Engineer: The target is a bacterial DUF1499 domain-containing protein: MPLLSLSGQRPTSLGLKKNQLTPCPNTPNCVCSQDPDPGHQIDPLTFEGTPKEAFAKLKTILADTGNAEIIQETRNYIYAEFTSGLMGFVDDVEFYLDNRAKVIQVRSASRLGKSDLGANKSRVKSIQKKLKKA

The starting nanobody is: EVQLVESGGGLVQPGGSLRLSCAASGGTSSSYAMGWFRQAPGKEREFVAAIHWFRDYTAYADSVKGRFTISADNSKNTAYLQMNSLKPEDTAVYYCAKIHSVYSADWGQGTLVTVSS

Modelled complex:
């Protein structure tokens, strides 16, 4: 029996609404490429080749990431849970393939707590590096 | 080796308050979490509260929400449990834990809290 798990409850607010990811709450543990607030903004993921090829590469990157689990997947949307560390904290990460802008819009947010010491931003930057090389 | 020393337990009347302290010493800590658990006679040890200062997050058992507050002083490697509005069912030995994972912790020896009705 576990002593303590800090995974929390999966949010019900995730998903695309009119081609937009949900804006971040007023906590520093969330970044979103479509957020109008500069305090939460991060560059979307960029890629070479077709959007379809890029999304397939993204799926492979996520599958190869040991602490990531894809929860939902459609032609233009992926939601993954990233379980961090020994305490089982979960960050909820969403990807929206924006065919018109030719980018992958991204939201990375900690499910619990108020601070992440930049972990969500670092995650997105790490995925960007892998997407360029894959 | 990590050593955890609880203090602040005692006898208190229903409705009263106590403040428990847990000082951690020794070892190298990669853990960002401390917690309080309790065990009443004849019952299994149960979770009371935890704090994770890296994530700025606190968690409480439903039975203590609104009455107990966990806090920590990182500079002193000390966690605190402020217990207000105490009830006879809060009577237990309270254990401090330095939590390393969902399955492992270092434990203190416990401090007894008795709430006499």
């Amino acid at each position: 029996m576990p002593l303590l798990s800090l995974s929390g409850q999966r949010p019900t607010s995730l998903g695309l609404k009119k081609n937009q990811l949900t804006p971040c709450p007023n906590t520093p543990n969330c970044v979103c490429s479509q957020d109008p607030d500069p305090g939460h903004q991060i560059d979307p993921l960029t890629f070479e080749g077709t959007p379809k090829e890029a999304f397939a590469k993204l799926k492979t990157i996520l599958a190869d990431t040991g602490n990531a689990e894809i929860i939902q997947e459609t032609r233009n949307y992926i939601y993954a849970e990233f379980t961090s560390g020994l305490m089982g904290f979960v960050d909820d990460v969403e990807f929206y393939l924006d065919n018109r802008a030719k980018v992958i819009q991204v939201r990375s947010a900690s499910r619990l707590g108020k601070s992440d010491l930049g972990a969500n931003k670092s995650r997105v930057k790490s995925i960007q590096k892998k997407l360029k090389k894959a | 080796e990590v050593q955890l020393v609880e203090s602040g337990g005692g006898l208190v009347q229903p409705g009263g308050s106590l403040r428990l302290s847990c000082a951690a010493s020794g070892g190298t800590s990669s853990s960002y979490a401390m917690g309080w658990f309790r065990q009443a006679p004849g019952k299994e040890r149960e979770f009371v509260a935890a704090i994770h200062w890296f994530r700025d997050y606190t968690a409480y058992a439903d039975s203590v929400k609104g009455r107990f507050t966990i806090s920590a002083d990182n500079s002193k490697n000390t966690a605190y449990l402020q217990m207000n509005s105490l009830k006879p069912e809060d009577t237990a030995v309270y254990y401090c834990a330095k939590i390393h994972s969902v399955y492992s912790a270092d434990w203190g020896q416990g401090t007894l809290v008795t709430v006499s009705s």

Analyst: All structures and binding effects here are computed predictions, not measurements.

Engineer: Numbering the nanobody sequentially, R55 in CDR2 forms a salt bridge with target D91, hydrogen bonds with S84 and S110, and backbone bonds with K114 and S115, and rests against F89. S101 in CDR3 touches target L86. Is R55L with S101P an upgrade?

Analyst: No, a predicted downgrade, so the start remains the parent. The variant has no reliable placement on the target. Leucine cannot keep the salt bridge and proline may distort CDR3, so either could be responsible.

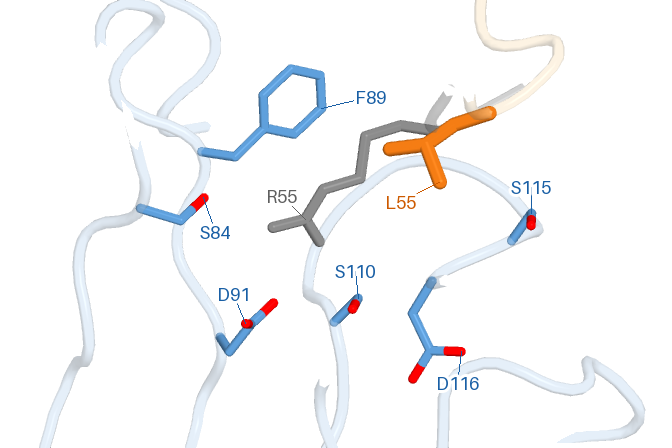
R55L laid onto the parent's pose near target F89, D91 and S110, with the old side chain gray, the new one orange and target residues blue. Dashes in these pictures mark polar contacts in a single prediction; the text follows the consensus of the predictions, so the two can differ.

Engineer: I99 in CDR3 lies against target M87. Does I99M improve affinity?

Analyst: No, predicted affinity drops. The binding geometry is uncertain, so contacts cannot explain why methionine does worse in this parent.

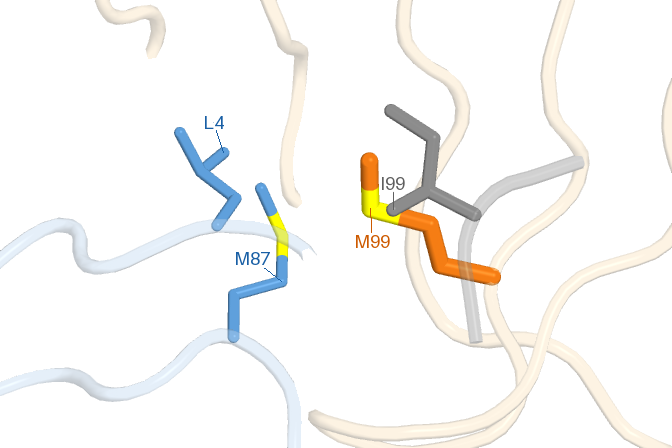
I99M beside target L4 and M87.

Engineer: In CDR3, Y103 meets target M1 and P2, and A105 grazes target L3. Say what Y103W with A105L does to the interaction.

Analyst: It is predicted to loosen, with no clear bound arrangement. Both swaps add bulk and may crowd the target's N-terminus, though their effects cannot be separated.

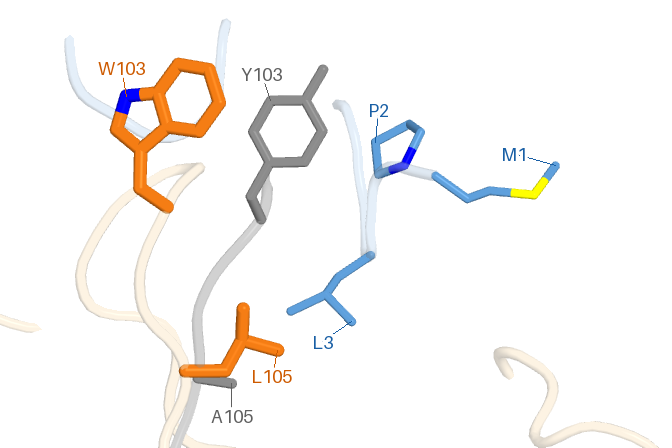
Y103W and A105L laid onto the parent's pose near target M1, P2 and L3.

Engineer: A33 in CDR1 touches target M87, and D56 in CDR2 touches target K114. What happens to binding with A33V and D56Y?

Analyst: It likely goes down, and the new contacts are unclear. Valine may be too bulky beside M87, or losing the negative charge near K114 may hurt.

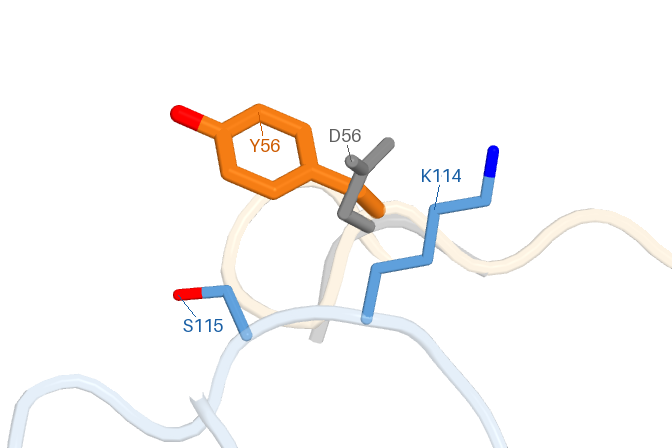
D56Y beside target K114 and S115.

Engineer: Y32 in CDR1 has no consistent target contact, and A50 in CDR2 only brushes target L4. Would a design with Y32R and A50V be preferred over the parent?

Analyst: Yes, it is predicted to bind better and becomes the parent. R32 now reaches target M87, and V50 sits against L4. Valine plausibly fills a small hydrophobic gap, while arginine's long aliphatic stem can lie along methionine. Either or both could supply the gain.

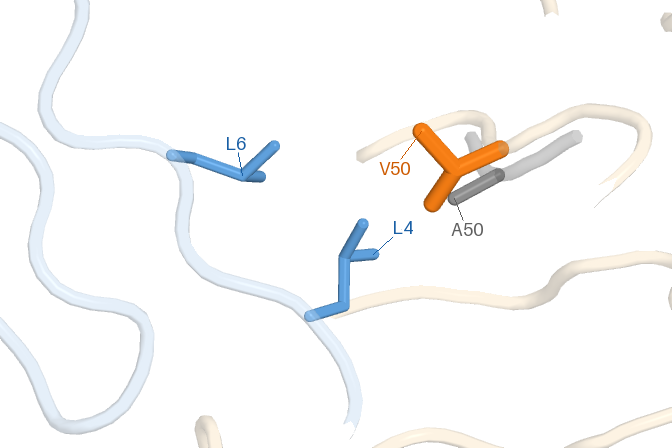
A50V beside target L4 and L6.

Engineer: Binder A33 now just skims target M87, while Y103 still meets target M1 and P2. Is A33W with Y103V an upgrade?

Analyst: No, a large predicted downgrade, without a dependable binding mode. Tryptophan may not fit at 33, and valine offers the target's N-terminus much less surface than a ring does.

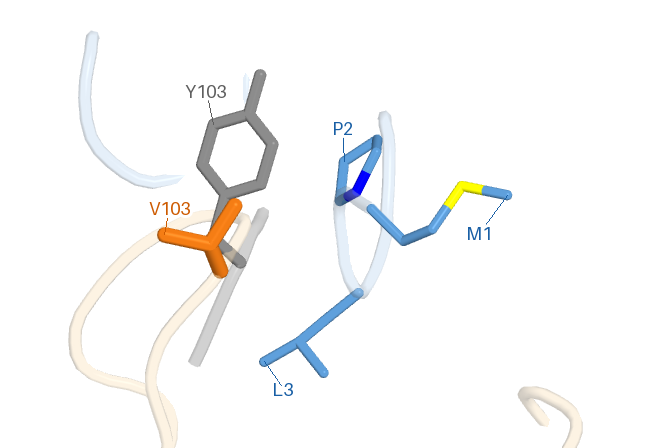
Y103V beside target M1, P2 and L3.

Engineer: Binder I99 still contacts target M87. Does I99M improve affinity in the parent carrying R32 and V50?

Analyst: Yes, predicted affinity improves, and the swap is kept. M99 retains M87 and also reaches target L3 and L4, although binder V102 loses a backbone hydrogen bond to L4. The flexible chain seems to bridge these hydrophobic residues. Since the same swap hurt earlier, its benefit apparently depends on R32, V50 or both.

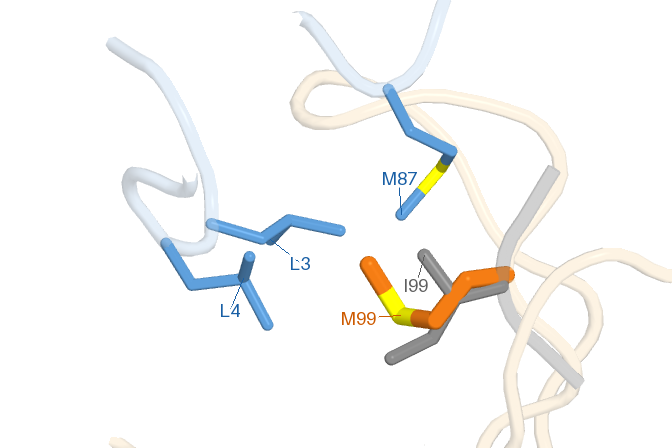
I99M among target L3, L4 and M87.

Engineer: Binder R55 retains its network around target D91, S84, S110 and F89. Say what R55T does to the interaction.

Analyst: It loosens the modelled interaction greatly, leaving no trustworthy placement. This lone swap isolates the arginine's importance: threonine is uncharged and probably too short to reach those polar partners.

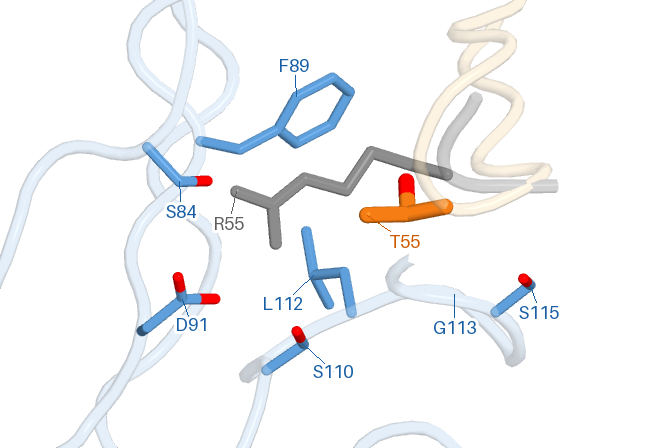
R55T near target S84, F89, D91 and S110.

Engineer: Binder V50 leans on target L4. What happens to binding in the V50P variant?

Analyst: It likely goes far down, with no settled position on the target. Proline lacks a backbone NH and may disrupt the strand leading into CDR2, costing more than the L4 contact.

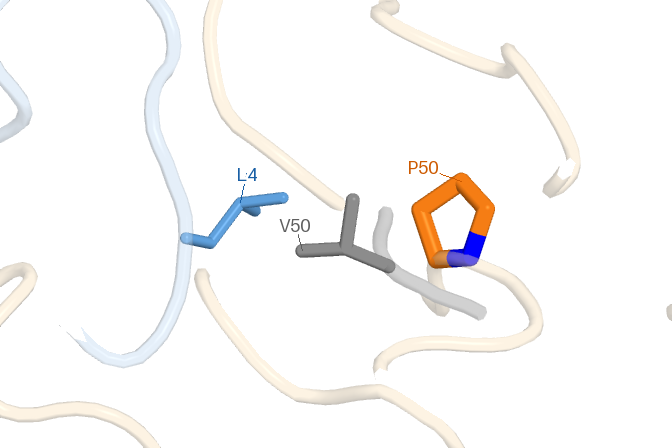
V50P beside target L4.

Engineer: Y57 in CDR2 touches target L6, F89, L112 and G113, and binder Y103 covers target M1 and P2. Would Y57H with Y103W be preferred over the parent?

Analyst: No, the parent is predicted to bind better. W103 keeps both partners, but H57 loses L6. Binder F47 also loses target L4, and binder D56 loses a backbone hydrogen bond to K114. The smaller, more polar histidine may cover this patch poorly, though W103 could share the blame.

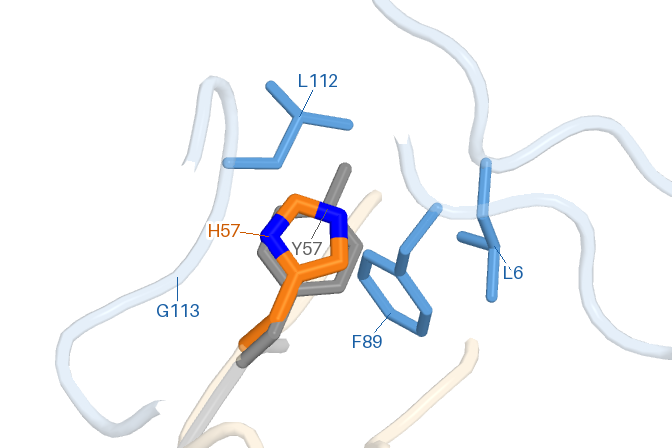
Y57H near target L6, F89, L112 and G113.

Engineer: Binder R55 pairs with target D91, and Y57 spans the patch around target L6 and L112. Both touch F89. Is R55N with Y57A an upgrade?

Analyst: No, a steep predicted downgrade, and the contacts cannot be assigned. Shortening both side chains probably removes the salt bridge and much of the neighbouring hydrophobic cover.

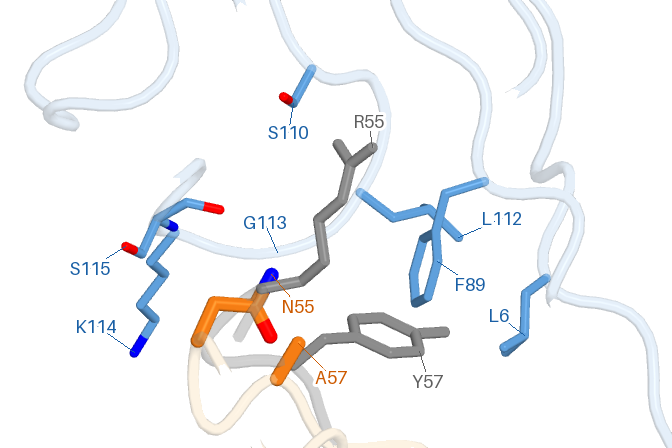
R55N and Y57A laid onto the parent's pose near target L6, F89, S110 and L112.

Engineer: Binder A33 scarcely reaches target M87, while R55 holds target D91 and its neighbours. Does A33L with R55H improve affinity?

Analyst: No, predicted affinity drops sharply, and no clear pose emerges. Histidine is shorter than arginine and mostly neutral, so it probably cannot replace the salt bridge. Leucine may also crowd position 33.

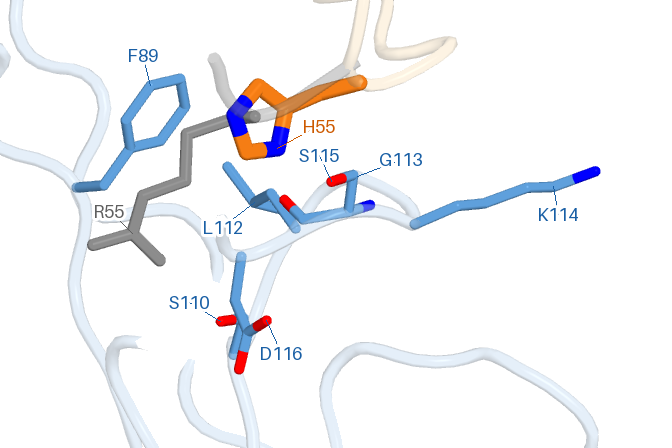
R55H near target F89, S110, K114 and S115.

Engineer: In CDR2, H52 rests against target F89, and A59 has no lasting target contact. Say what H52D with A59G does to the interaction.

Analyst: It tightens the predicted interaction greatly, and this design becomes the parent. D52 still touches F89 and G59 makes no regular contact, so the contacts do not explain the gain. Aspartate might help orient binder R55, or glycine might let CDR2 settle differently, but both ideas are conjecture.

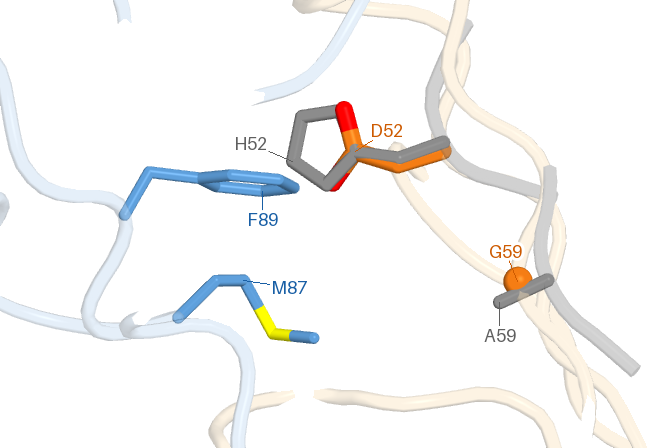
H52D and A59G with target M87 and F89.

Engineer: Binder D56 touches target K114 and bonds to its backbone, while S101 adjoins target L86. What happens to binding with D56T and S101L?

Analyst: It likely falls a long way, and the bound geometry is unresolved. Threonine removes a charge near lysine and may strain the CDR2 turn, while leucine may be too large beside L86.

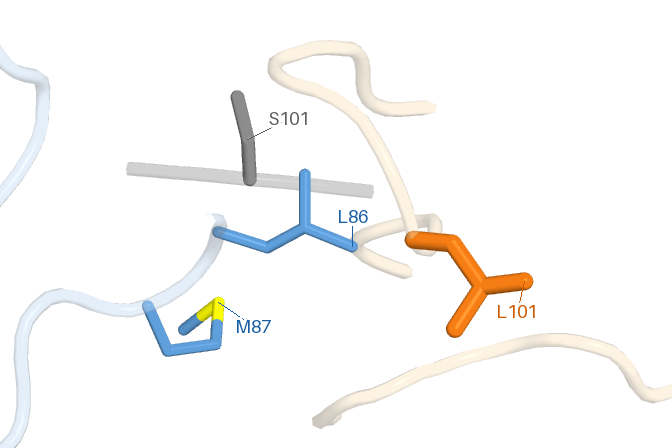
S101L laid onto the parent's pose near target L86 and M87.

Engineer: Binder D52 and R55 both contact target F89, and R55 also bonds to D91, S110, K114 and S115. Would D52L with R55H be preferred over the parent?

Analyst: No, the parent is expected to bind far better. The variant cannot be placed reliably. It probably loses the salt bridge, and leucine would remove any polar support that D52 gives the loop.

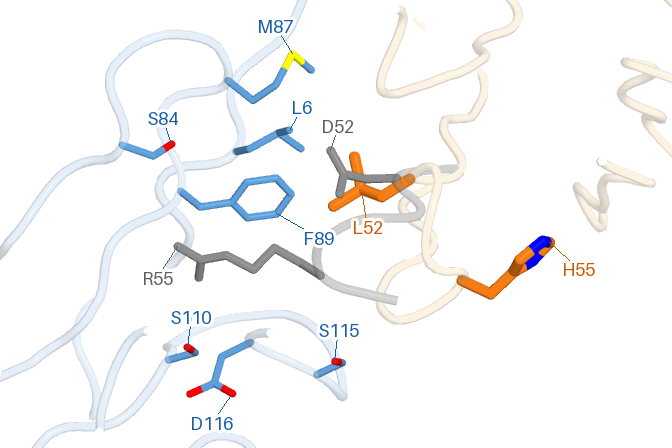
R55H and D52L laid onto the parent's pose near target M87, F89 and S110.

Engineer: Binder R55 engages the site around target D91 and F89, and Y103 lies over target M1 and P2. Is R55F with Y103G an upgrade?

Analyst: No, a major predicted downgrade, with the contacts undetermined. Phenylalanine might suit F89 but cannot pair with D91. Glycine removes the ring at 103 and may make CDR3 too mobile.

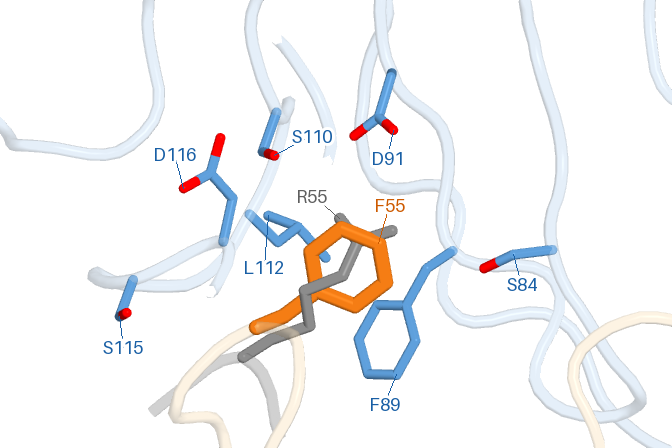
R55F near target S84, F89, D91 and S110.

Engineer: Binder D56 meets target K114, and Y57 covers target L6, F89, L112 and G113. Does D56A with Y57T improve affinity?

Analyst: No, computed affinity drops steeply, with no convincing bound arrangement. Threonine probably cannot span tyrosine's patch, and alanine gives up the charge beside K114. Their separate costs are unknown.

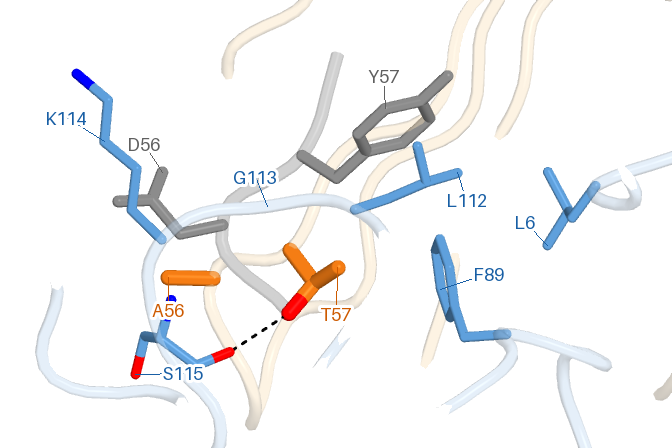
Y57T and D56A near target L6, F89, L112 and K114.

Engineer: Which design comes out best overall?

Analyst: The one carrying Y32R, A50V, H52D, A59G and I99M. It is predicted to bind far better than the start, with a confidently modelled interface.

Its sequence is: EVQLVESGGGLVQPGGSLRLSCAASGGTSSSRAMGWFRQAPGKEREFVAVIDWFRDYTGYADSVKGRFTISADNSKNTAYLQMNSLKPEDTAVYYCAKMHSVYSADWGQGTLVTVSS

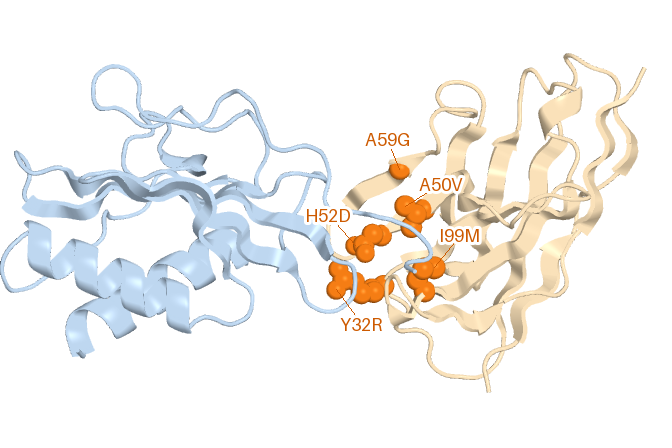
The whole final complex, with the target pale blue, the binder pale orange and side chains that differ from the start as orange spheres.

Engineer: What does this target want from a binder?

Analyst: The predictions favor a charged anchor amid broad hydrophobic contact. In CDR2, that means arginine at 55 reaching target D91 and S110, tyrosine at 57 covering target L6, F89 and L112, and aspartate at 56 beside target K114. Of these, only R55 is changed on its own. D52 and G59 are favored as a pair.

Target L3, L4 and M87 suit nonpolar surfaces, supplied by binder V50 and probably the stem of R32, with M99 helping once that pair is present. Binder Y103 offers a ring to target M1 and P2. Framework F37, F47 and W107, along with F54 and V102 in the loops, add hydrophobic contacts, though none is varied.

The predictions argue against replacing R55 or putting proline at 50. Less certainly, because the swaps come in pairs, they disfavor enlarging A33, shrinking Y57, or replacing D56, S101 or Y103.